Side-chain changes in a nanobody against a nucleotidyl transferase domain protein

The starting design is a 118-residue nanobody modelled against a largely helical patch of a polymerase nucleotidyl transferase domain-containing protein from Eubacteriales. Every structure and binding outcome here is computed, and none is measured.

Target sequence: MSQNVKIYKENYENLPGRFIEKIEHDIRYLLERDIAGLKRVYLFGSCARGNVRSSSDVDLMVVTEQKISDRALAADIRWSLDEPINGVRTDVVYKNEASEGMQGVFENVVNREKKMILEVLG

Starting design: EVQLVESGGGLVQPGGSLTLSCAASGFTFSSYSTAWYRQAPGKKRELVAAILKGGSTIYMDSVKGRFTISRDNAKNSVYLQMNSLRAEDTAVYYCARKGKYNSLIDSWGQGTLVTVSS

Here is the predicted structure of the unmutated complex.
């Protein structure tokens, strides 16, 4: 990792260990994929609420400066993170900075619960 | 030495079918997730379908319902059955292995050409 980044471990460190392991894998993966314009990643869903069950997924919102136009990259990320590690898989939602704060029933729920786990600084 | 060797490509008319095979060697095949990618002229290599080490399958929307990925661990082989082929399926098809711990592709085959043309 050669980027200037901040990882907010306090936002997932109290989860069961296999979820922590998956989240840390996902962060490393996203940084290594060199995503153009990556700004931040949020955790949402049951992991953000802290009420995971054995069948829970990690839910990540990946925020880039501009919409990801490389459909092959977007597809690669989805299938790569979907693979379980210790039974934990990850679902990905993509947002850009213009769409991140938009209103709606789903967006309101996500915005209330989401927790930043990765920020690209500068 | 990890090797992935594709075969089964060729010329086929629209609406036709082909089966691609990928023979794997040099690693414990059943312990890795594998995928088929394709690259059309002038385009980036893109995922077509994947089969996870646990047997779950993933398909891109453009091929869902027409293509089937499968695996035979006894033969160390992964297959892509392609039905209802279209001109836009013309590409070099690559077999790929996902890294065990980091989810990046760490091995590629040399590719097999599929041409769909009337």
């Amino acid at each position: 990792m050669s980027q200037n980044v901040k990882i907010y471990k306090e936002n997932y460190e109290n989860l069961p260990g296999r979820f922590i392991e998956k989240i840390e894998h996902d962060i490393r993966y996203l940084l290594e994929r060199d995503i153009a314009g990556l700004k931040r990643v949020y955790l949402f869903g049951s992991c953000a609420r802290g009420n995971v069950r054995s069948s829970s997924d990690v839910d990540l919102m990946v925020v880039t400066e501009q919409k990801i136009s490389d459909r092959a990259l977007a597809a690669d990320i989805r299938w790569s993170l979907d693979e379980p590690i210790n039974g934990v898989r990850t679902d990905v939602v993509y947002k850009n900075e213009a769409s991140e704060g938009m209103q709606g029933v789903f967006e309101n729920v996500v915005n209330r619960e989401k927790k930043m786990i990765l920020e690209v600084l500068g | 030495e990890v090797q992935l060797v594709e075969s089964g490509g060729g010329l086929v008319q629209p609406g036709g079918s082909l089966t691609l095979s990928c023979a794997a060697s040099g690693f414990t095949f059943s312990s890795y997730s594998t995928a088929w990618y394709r690259q059309a002229p002038g385009k980036k290599r893109e995922l077509v379908a994947a089969i996870l080490k646990g047997g779950s399958t993933i398909y891109m929307d453009s091929v869902k319902g027409r293509f089937t990925i499968s695996r035979d661990n006894a033969k160390n082989s992964v297959y892509l059955q392609m039905n209802s082929l279209r001109a836009e399926d013309t590409a070099v098809y690559y077999c790929a292995r996902k890294g065990k711990y980091n989810s990046l592709i760490d091995s590629w085959g040399q590719g097999t050409l599929v041409t769909v043309s009337s």

Numbering runs sequentially along each chain and follows no antibody scheme. The binder's A35, L47, A50, L52, I58 and K98 gather around the target's W79, while its S33 and K98 reach E83 in a target loop. In CDR3, S103 and L104 lie against the target helix carrying H25, Y29 and E32. From the framework, Y37 hydrogen bonds to target D76 and W79, and K44 forms a salt bridge with target D70. Each variant is built on and compared with the working design, the best so far.

After K98R, the binder is predicted to bind more loosely. The CDR3 lysine lies against the target's W79, pairs with its E83 and hydrogen bonds to its backbone at W79 and S80. Arginine keeps the charge but yields no reliable pose, so the site may depend on the size and bonding geometry of lysine's tip.

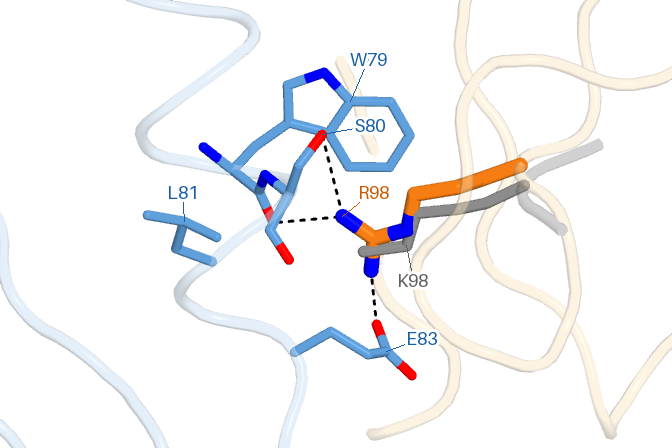
K98R is shown with the old side chain in gray, the new one in orange, and target W79, S80, L81 and E83 in blue. Only one of the repeated predictions is pictured each time, with dashes for its possible hydrogen bonds; a bond that most other predictions lack is treated as absent in the text.

Basically, S33R pushes predicted binding downward. This CDR1 serine hydrogen bonds to target E83. Arginine could in principle pair with that glutamate, but its placement is uncertain, and it may be too long for a gap that serine already spans.

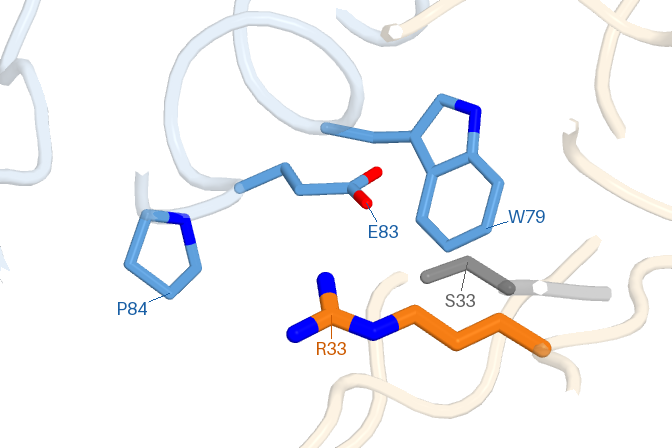
S33R is shown beside target W79, E83 and P84.

Set against the working design, A35S falls far short in predicted binding. The CDR1 alanine rests on target W79, and the variant has no dependable model. Serine adds only a hydroxyl, which suggests a spot with little spare room or no partner for a polar group.

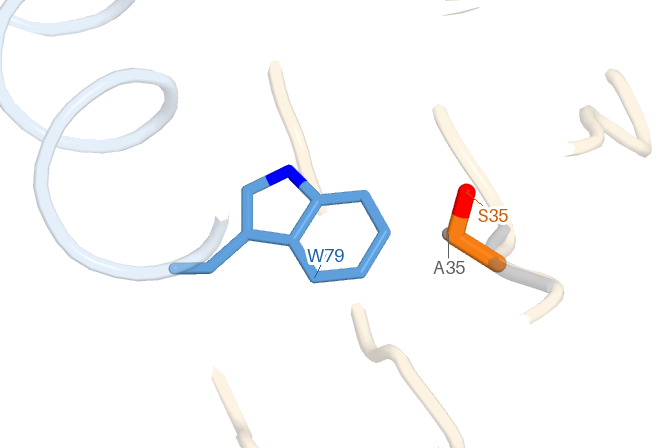
A35S is overlaid on the earlier design's pose near target W79.

The thing to know about S103N is that it weakens the modelled interaction. The serine hydrogen bonds to the target's H25 and S80 and nestles against its Y29. Asparagine cannot be placed with confidence; although it also forms hydrogen bonds, its extra bulk may upset this close arrangement.

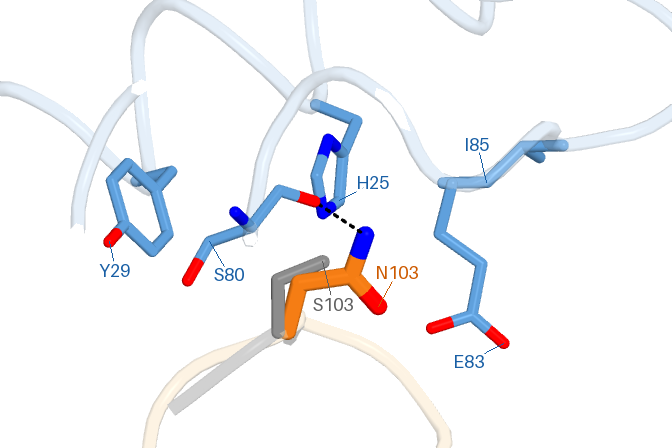
S103N is shown among target H25, Y29, S80, E83 and I85.

After L52S/K53R/S103G, binding is expected to be looser. In the working design, L52 touches target W79 and E83, K53 only grazes that glutamate, and S103 bonds to target H25. Losing the leucine's surface or the serine's hydroxyl could each matter, but with simultaneous changes and no trustworthy pose, the cause stays open.

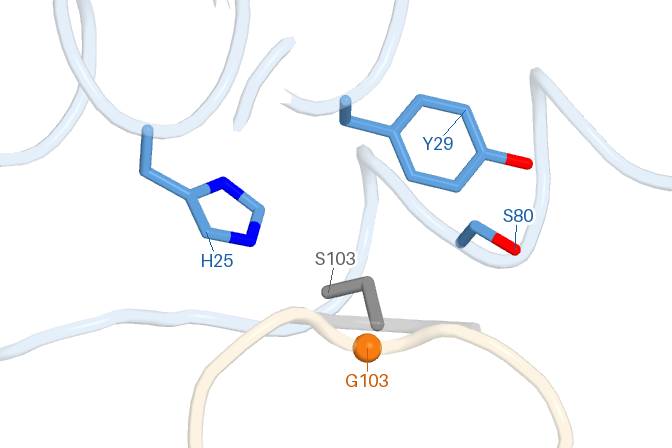
S103G is overlaid on the earlier design's pose near target H25, Y29 and S80.

Basically, A50Y sends predicted binding sharply downward. This CDR2 alanine sits directly against target W79. The variant settles into no convincing pose, and a reasonable inference is that a large aromatic ring competes for the space the tryptophan occupies.

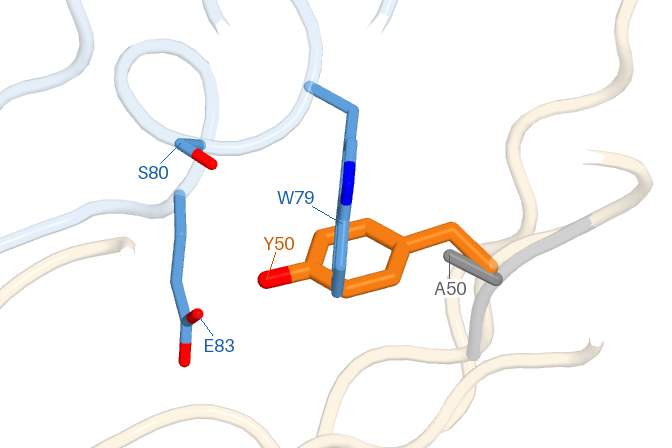
A50Y is overlaid on the earlier design's pose near target W79, S80 and E83.

Compared with the working design, T34A underperforms in the prediction. The CDR1 threonine hardly meets target W79, and the variant's pose is uncertain, so contacts do not explain the loss. The threonine may help support its binder neighbours S33 and A35.

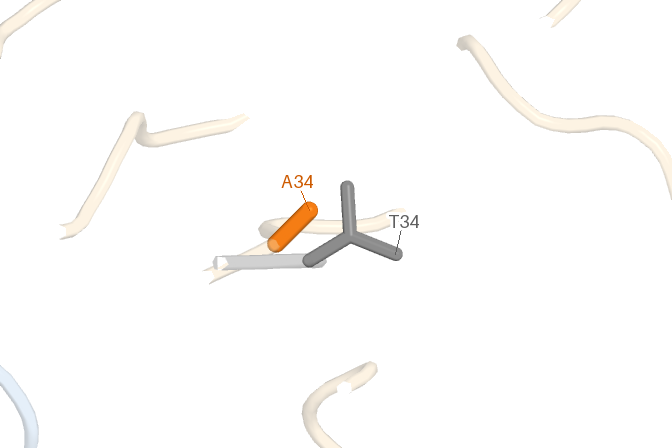
T34A is shown with no target residue close enough to draw.

The thing to know about S33A/A50L/K98E is that it greatly weakens the predicted interaction. It removes the hydroxyl that bonds to target E83, adds bulk beside target W79, and turns that glutamate's lysine partner into a like charge. All are plausible costs, but no reliable structure emerges and none can be singled out.

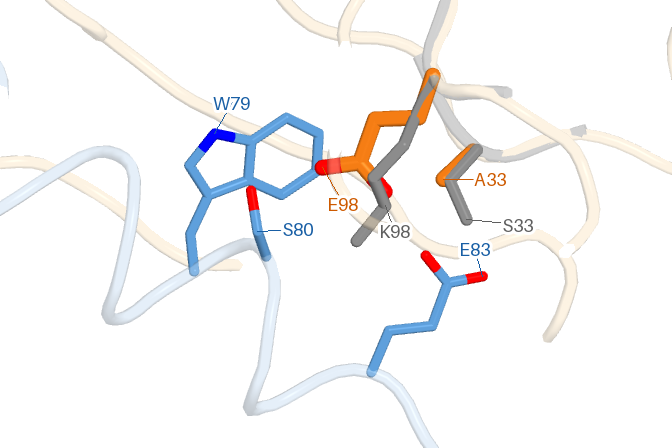
K98E and S33A are overlaid on the earlier design's pose near target W79, S80 and E83.

After A35V, the binder is predicted to bind far more loosely. Valine keeps the position facing target W79 nonpolar, yet it gives no credible pose either. Since a polar and a nonpolar replacement both cost heavily, the simplest reading is that little more than alanine's methyl group fits here.

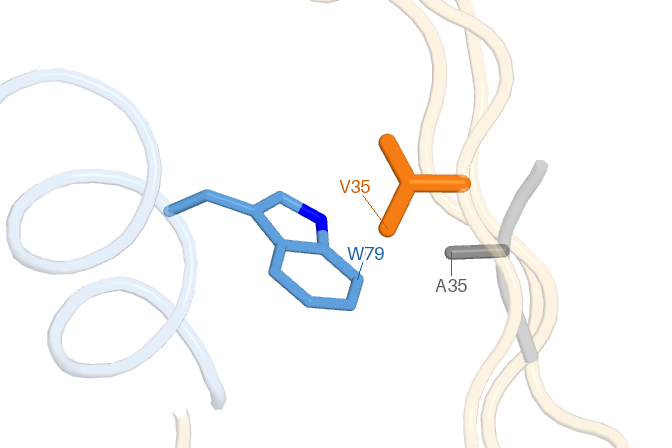
A35V is shown beside target W79.

Basically, L52H pushes predicted binding sharply upward. Leucine offers only nonpolar contact to the target's W79 and E83. Histidine keeps those neighbours, extends to target D82 and P84, and hydrogen bonds to both acidic residues, so a polar ring seems to suit this border between aromatic and charged surface. Elsewhere, binder K53 gains a salt bridge to target E83, and binder Y101 and N102 gain contacts with target R28 and E32 respectively, while S103 slips off target Y29. L52H enters the working design.

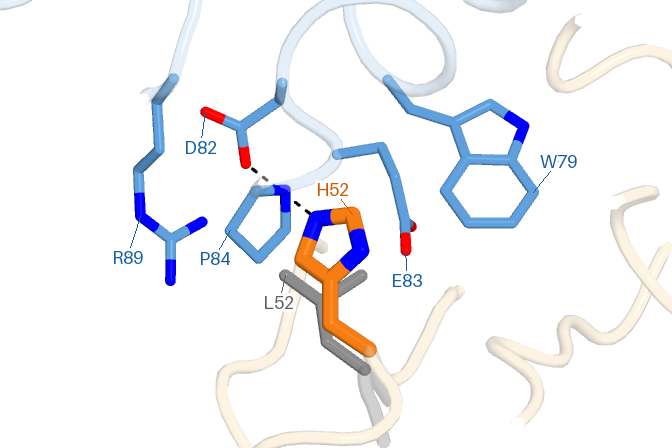
L52H is shown among target W79, D82, E83, P84 and R89.

Against this updated working design, Y101D comes out behind in predicted binding. The CDR3 tyrosine leans on target R28 and bonds to it through the binder's backbone. Aspartate might seem a natural partner for arginine, but in the model it merely brushes target H25, and the bond from binder N102 to target E32 also goes. The ring's broad surface appears more useful here than a negative charge.

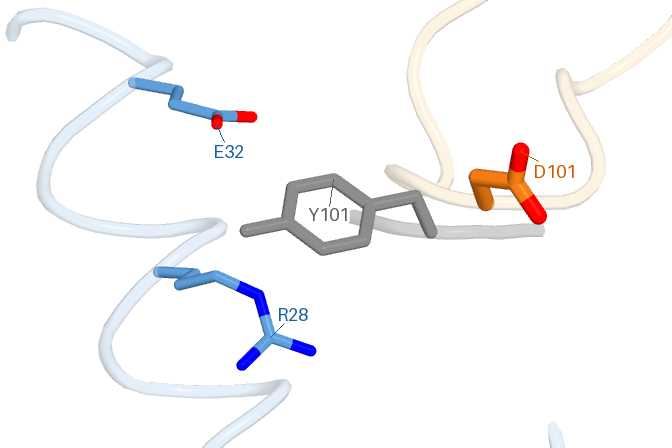
Y101D is shown beside target R28 and E32.

The thing to know about L104F is that it leaves predicted binding about where it was. Both side chains lie on target Y29, with phenylalanine touching target E32 in place of R33. Contacts shift both ways elsewhere: binder E46 reaches target A72, for example, while Y37 loses its bond to target W79. The gains and losses may cancel, and the working design keeps leucine.

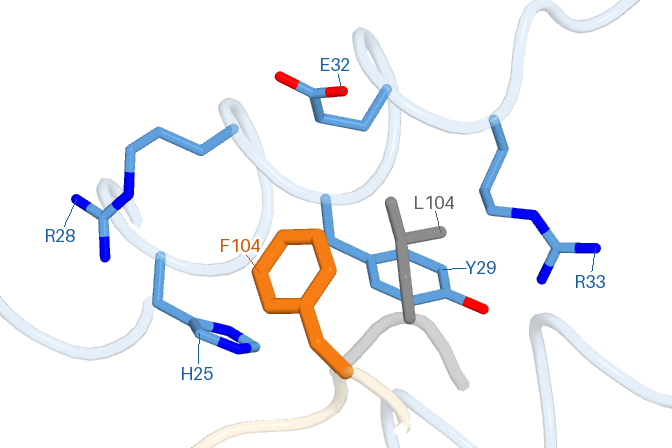
L104F is shown among target H25, R28, Y29, E32 and R33.

After H52V/K100Y/N102L, binding is expected to be much looser. Valine cannot make histidine's hydrogen bonds to target D82 and E83, and a leucine side chain cannot replace asparagine's bond to target E32. Binder K100 has only a glancing contact with target H25 to lose. The variant's pose is unresolved, and the cost cannot be divided among the changes.

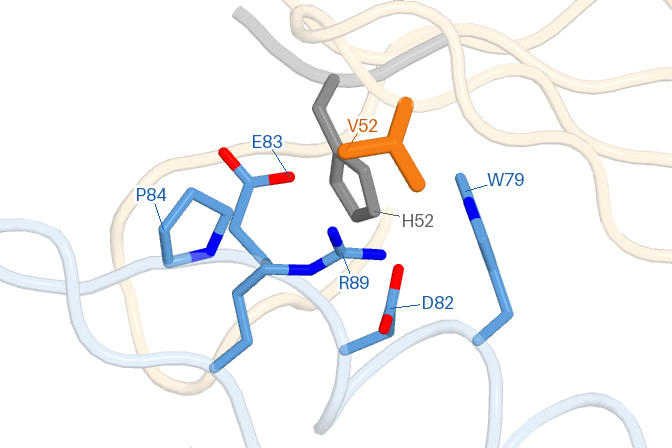
H52V is shown among target W79, D82, E83, P84 and R89.

Basically, H52L/I58F/L104F moves predicted binding upward. The restored L52 touches target W79 without histidine's hydrogen bonds, F58 takes over isoleucine's contacts with target W79 and D82, and F104 lies on target Y29 and E32. Histidine beats leucine in the earlier comparison and L104F alone is neutral, so aromatic packing by F58 is a tempting explanation. No variant isolates it, however, and the changes may depend on one another. All three pass into the working design.

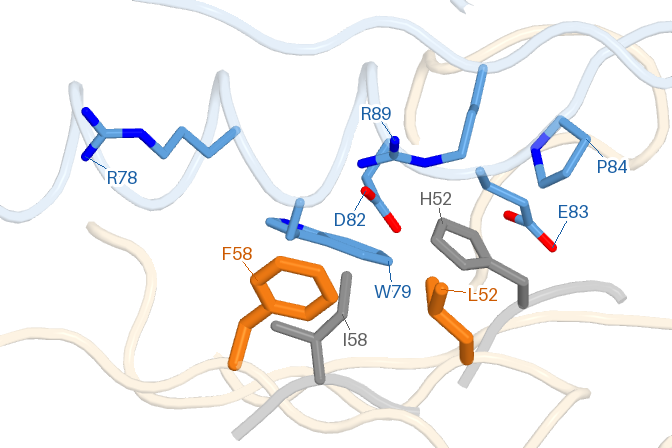
H52L and I58F are shown among target R78, W79, D82, E83, P84 and R89.

Set beside that working design, A50F does far worse in the prediction. Alanine still rests on target W79, and phenylalanine gives no dependable pose. This echoes the tyrosine result without the hydroxyl, pointing to the ring's bulk as the shared problem.

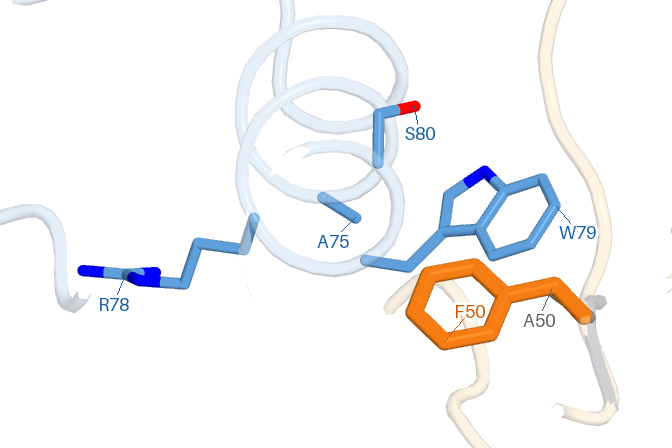
A50F is overlaid on the earlier design's pose near target A75, R78, W79 and S80.

The thing to know about N102L is that it severely weakens the modelled interaction. In this working design, the asparagine only skims target H25 and I85. Leucine actually adds local contact, lying on target R28 and bonding through its backbone to target H25. Across the interface, though, binder K44 loses its salt bridge to target D70 and binder E46 leaves target A72. A gain at CDR3 may therefore tilt the framework away from the target.

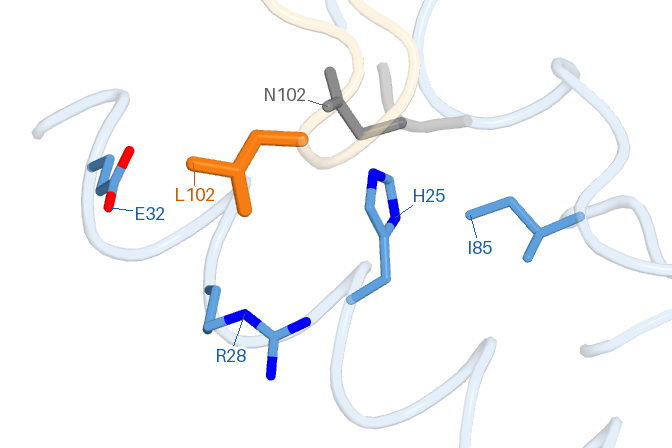
N102L is shown among target H25, R28, E32 and I85.

After F58I/S103G/I105V, the binder is predicted to hold on far more loosely. Binder F58 and I105 both touch target W79 and both become smaller, while glycine removes the serine side chain that bonds to target H25. Thinner packing and a more flexible CDR3 are both possible causes, but there is no reliable pose and their shares are unknown.

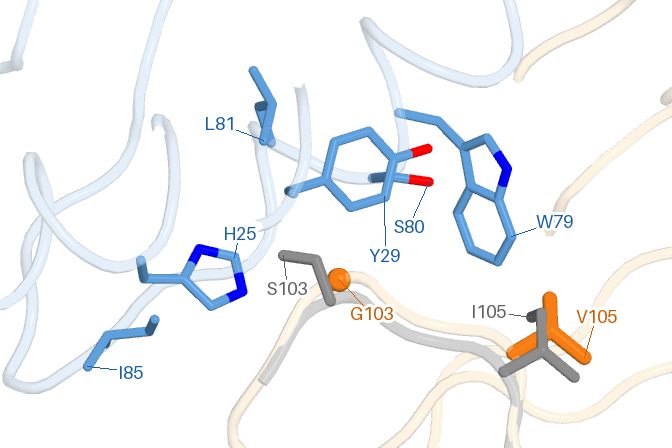
S103G and I105V are shown among target H25, Y29, W79, S80, L81 and I85.

Basically, A50P pushes predicted binding upward. Like alanine, proline rests on target W79. Binder M60 regains contact with target A75, and binder E46 moves away from the like charge of target D70, although A35's contact and Y37's hydrogen bond with the tryptophan are lost. Proline's compact ring may fit where aromatic rings cannot and seat the framework more favorably. The change is kept.

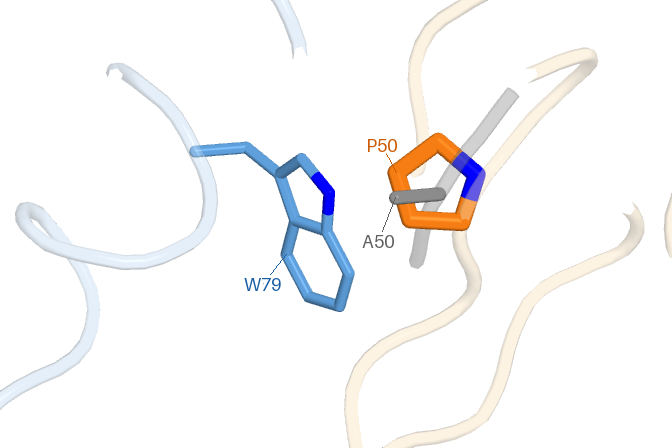
A50P is shown beside target W79.

The best design overall is the starting sequence with A50P/I58F/L104F, position 52 having returned to leucine. Its interface is modelled with confidence, and it is predicted to bind far better than the start.

Final design: EVQLVESGGGLVQPGGSLTLSCAASGFTFSSYSTAWYRQAPGKKRELVAPILKGGSTFYMDSVKGRFTISRDNAKNSVYLQMNSLRAEDTAVYYCARKGKYNSFIDSWGQGTLVTVSS

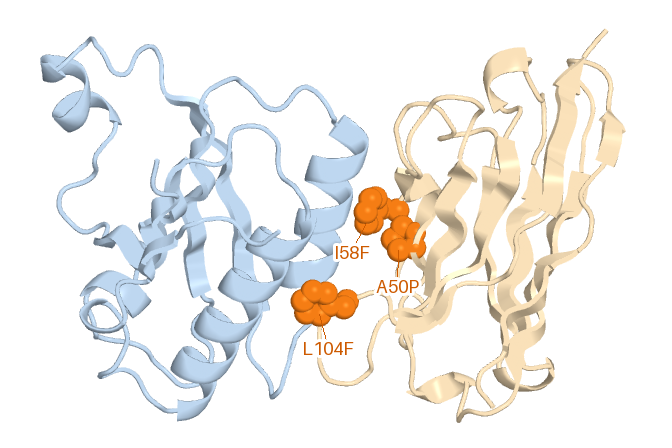
The whole final complex is shown with the target in pale blue, the binder in pale orange, and side chains that differ from the start as orange spheres.

The predictions favor a binder that fits closely around the target's W79, using L47, P50, L52, F58 and K98. Size matters by position. Alanine is preferred to serine or valine at binder position 35, and position 50 takes proline or alanine but fares badly with aromatics. Phenylalanine at 58 does well in the company of L52 and F104, while histidine at 52 is strongly favored over leucine when I58 and L104 are present.

Around that core, the predictions favor serine at binder position 33 and lysine at 98 to meet target E83, with K53 adding a salt bridge. They favor serine at 103 against target H25 and S80, and accept leucine or phenylalanine at 104 against target Y29. The best design also keeps the framework links from Y37 to target D76 and from K44 to target D70. The binder changes to avoid are arginine at 33 or 98, alanine at 34, aspartate at 101, leucine at 102, asparagine at 103, and side chains at 35 or 50 that appear to crowd the target's tryptophan.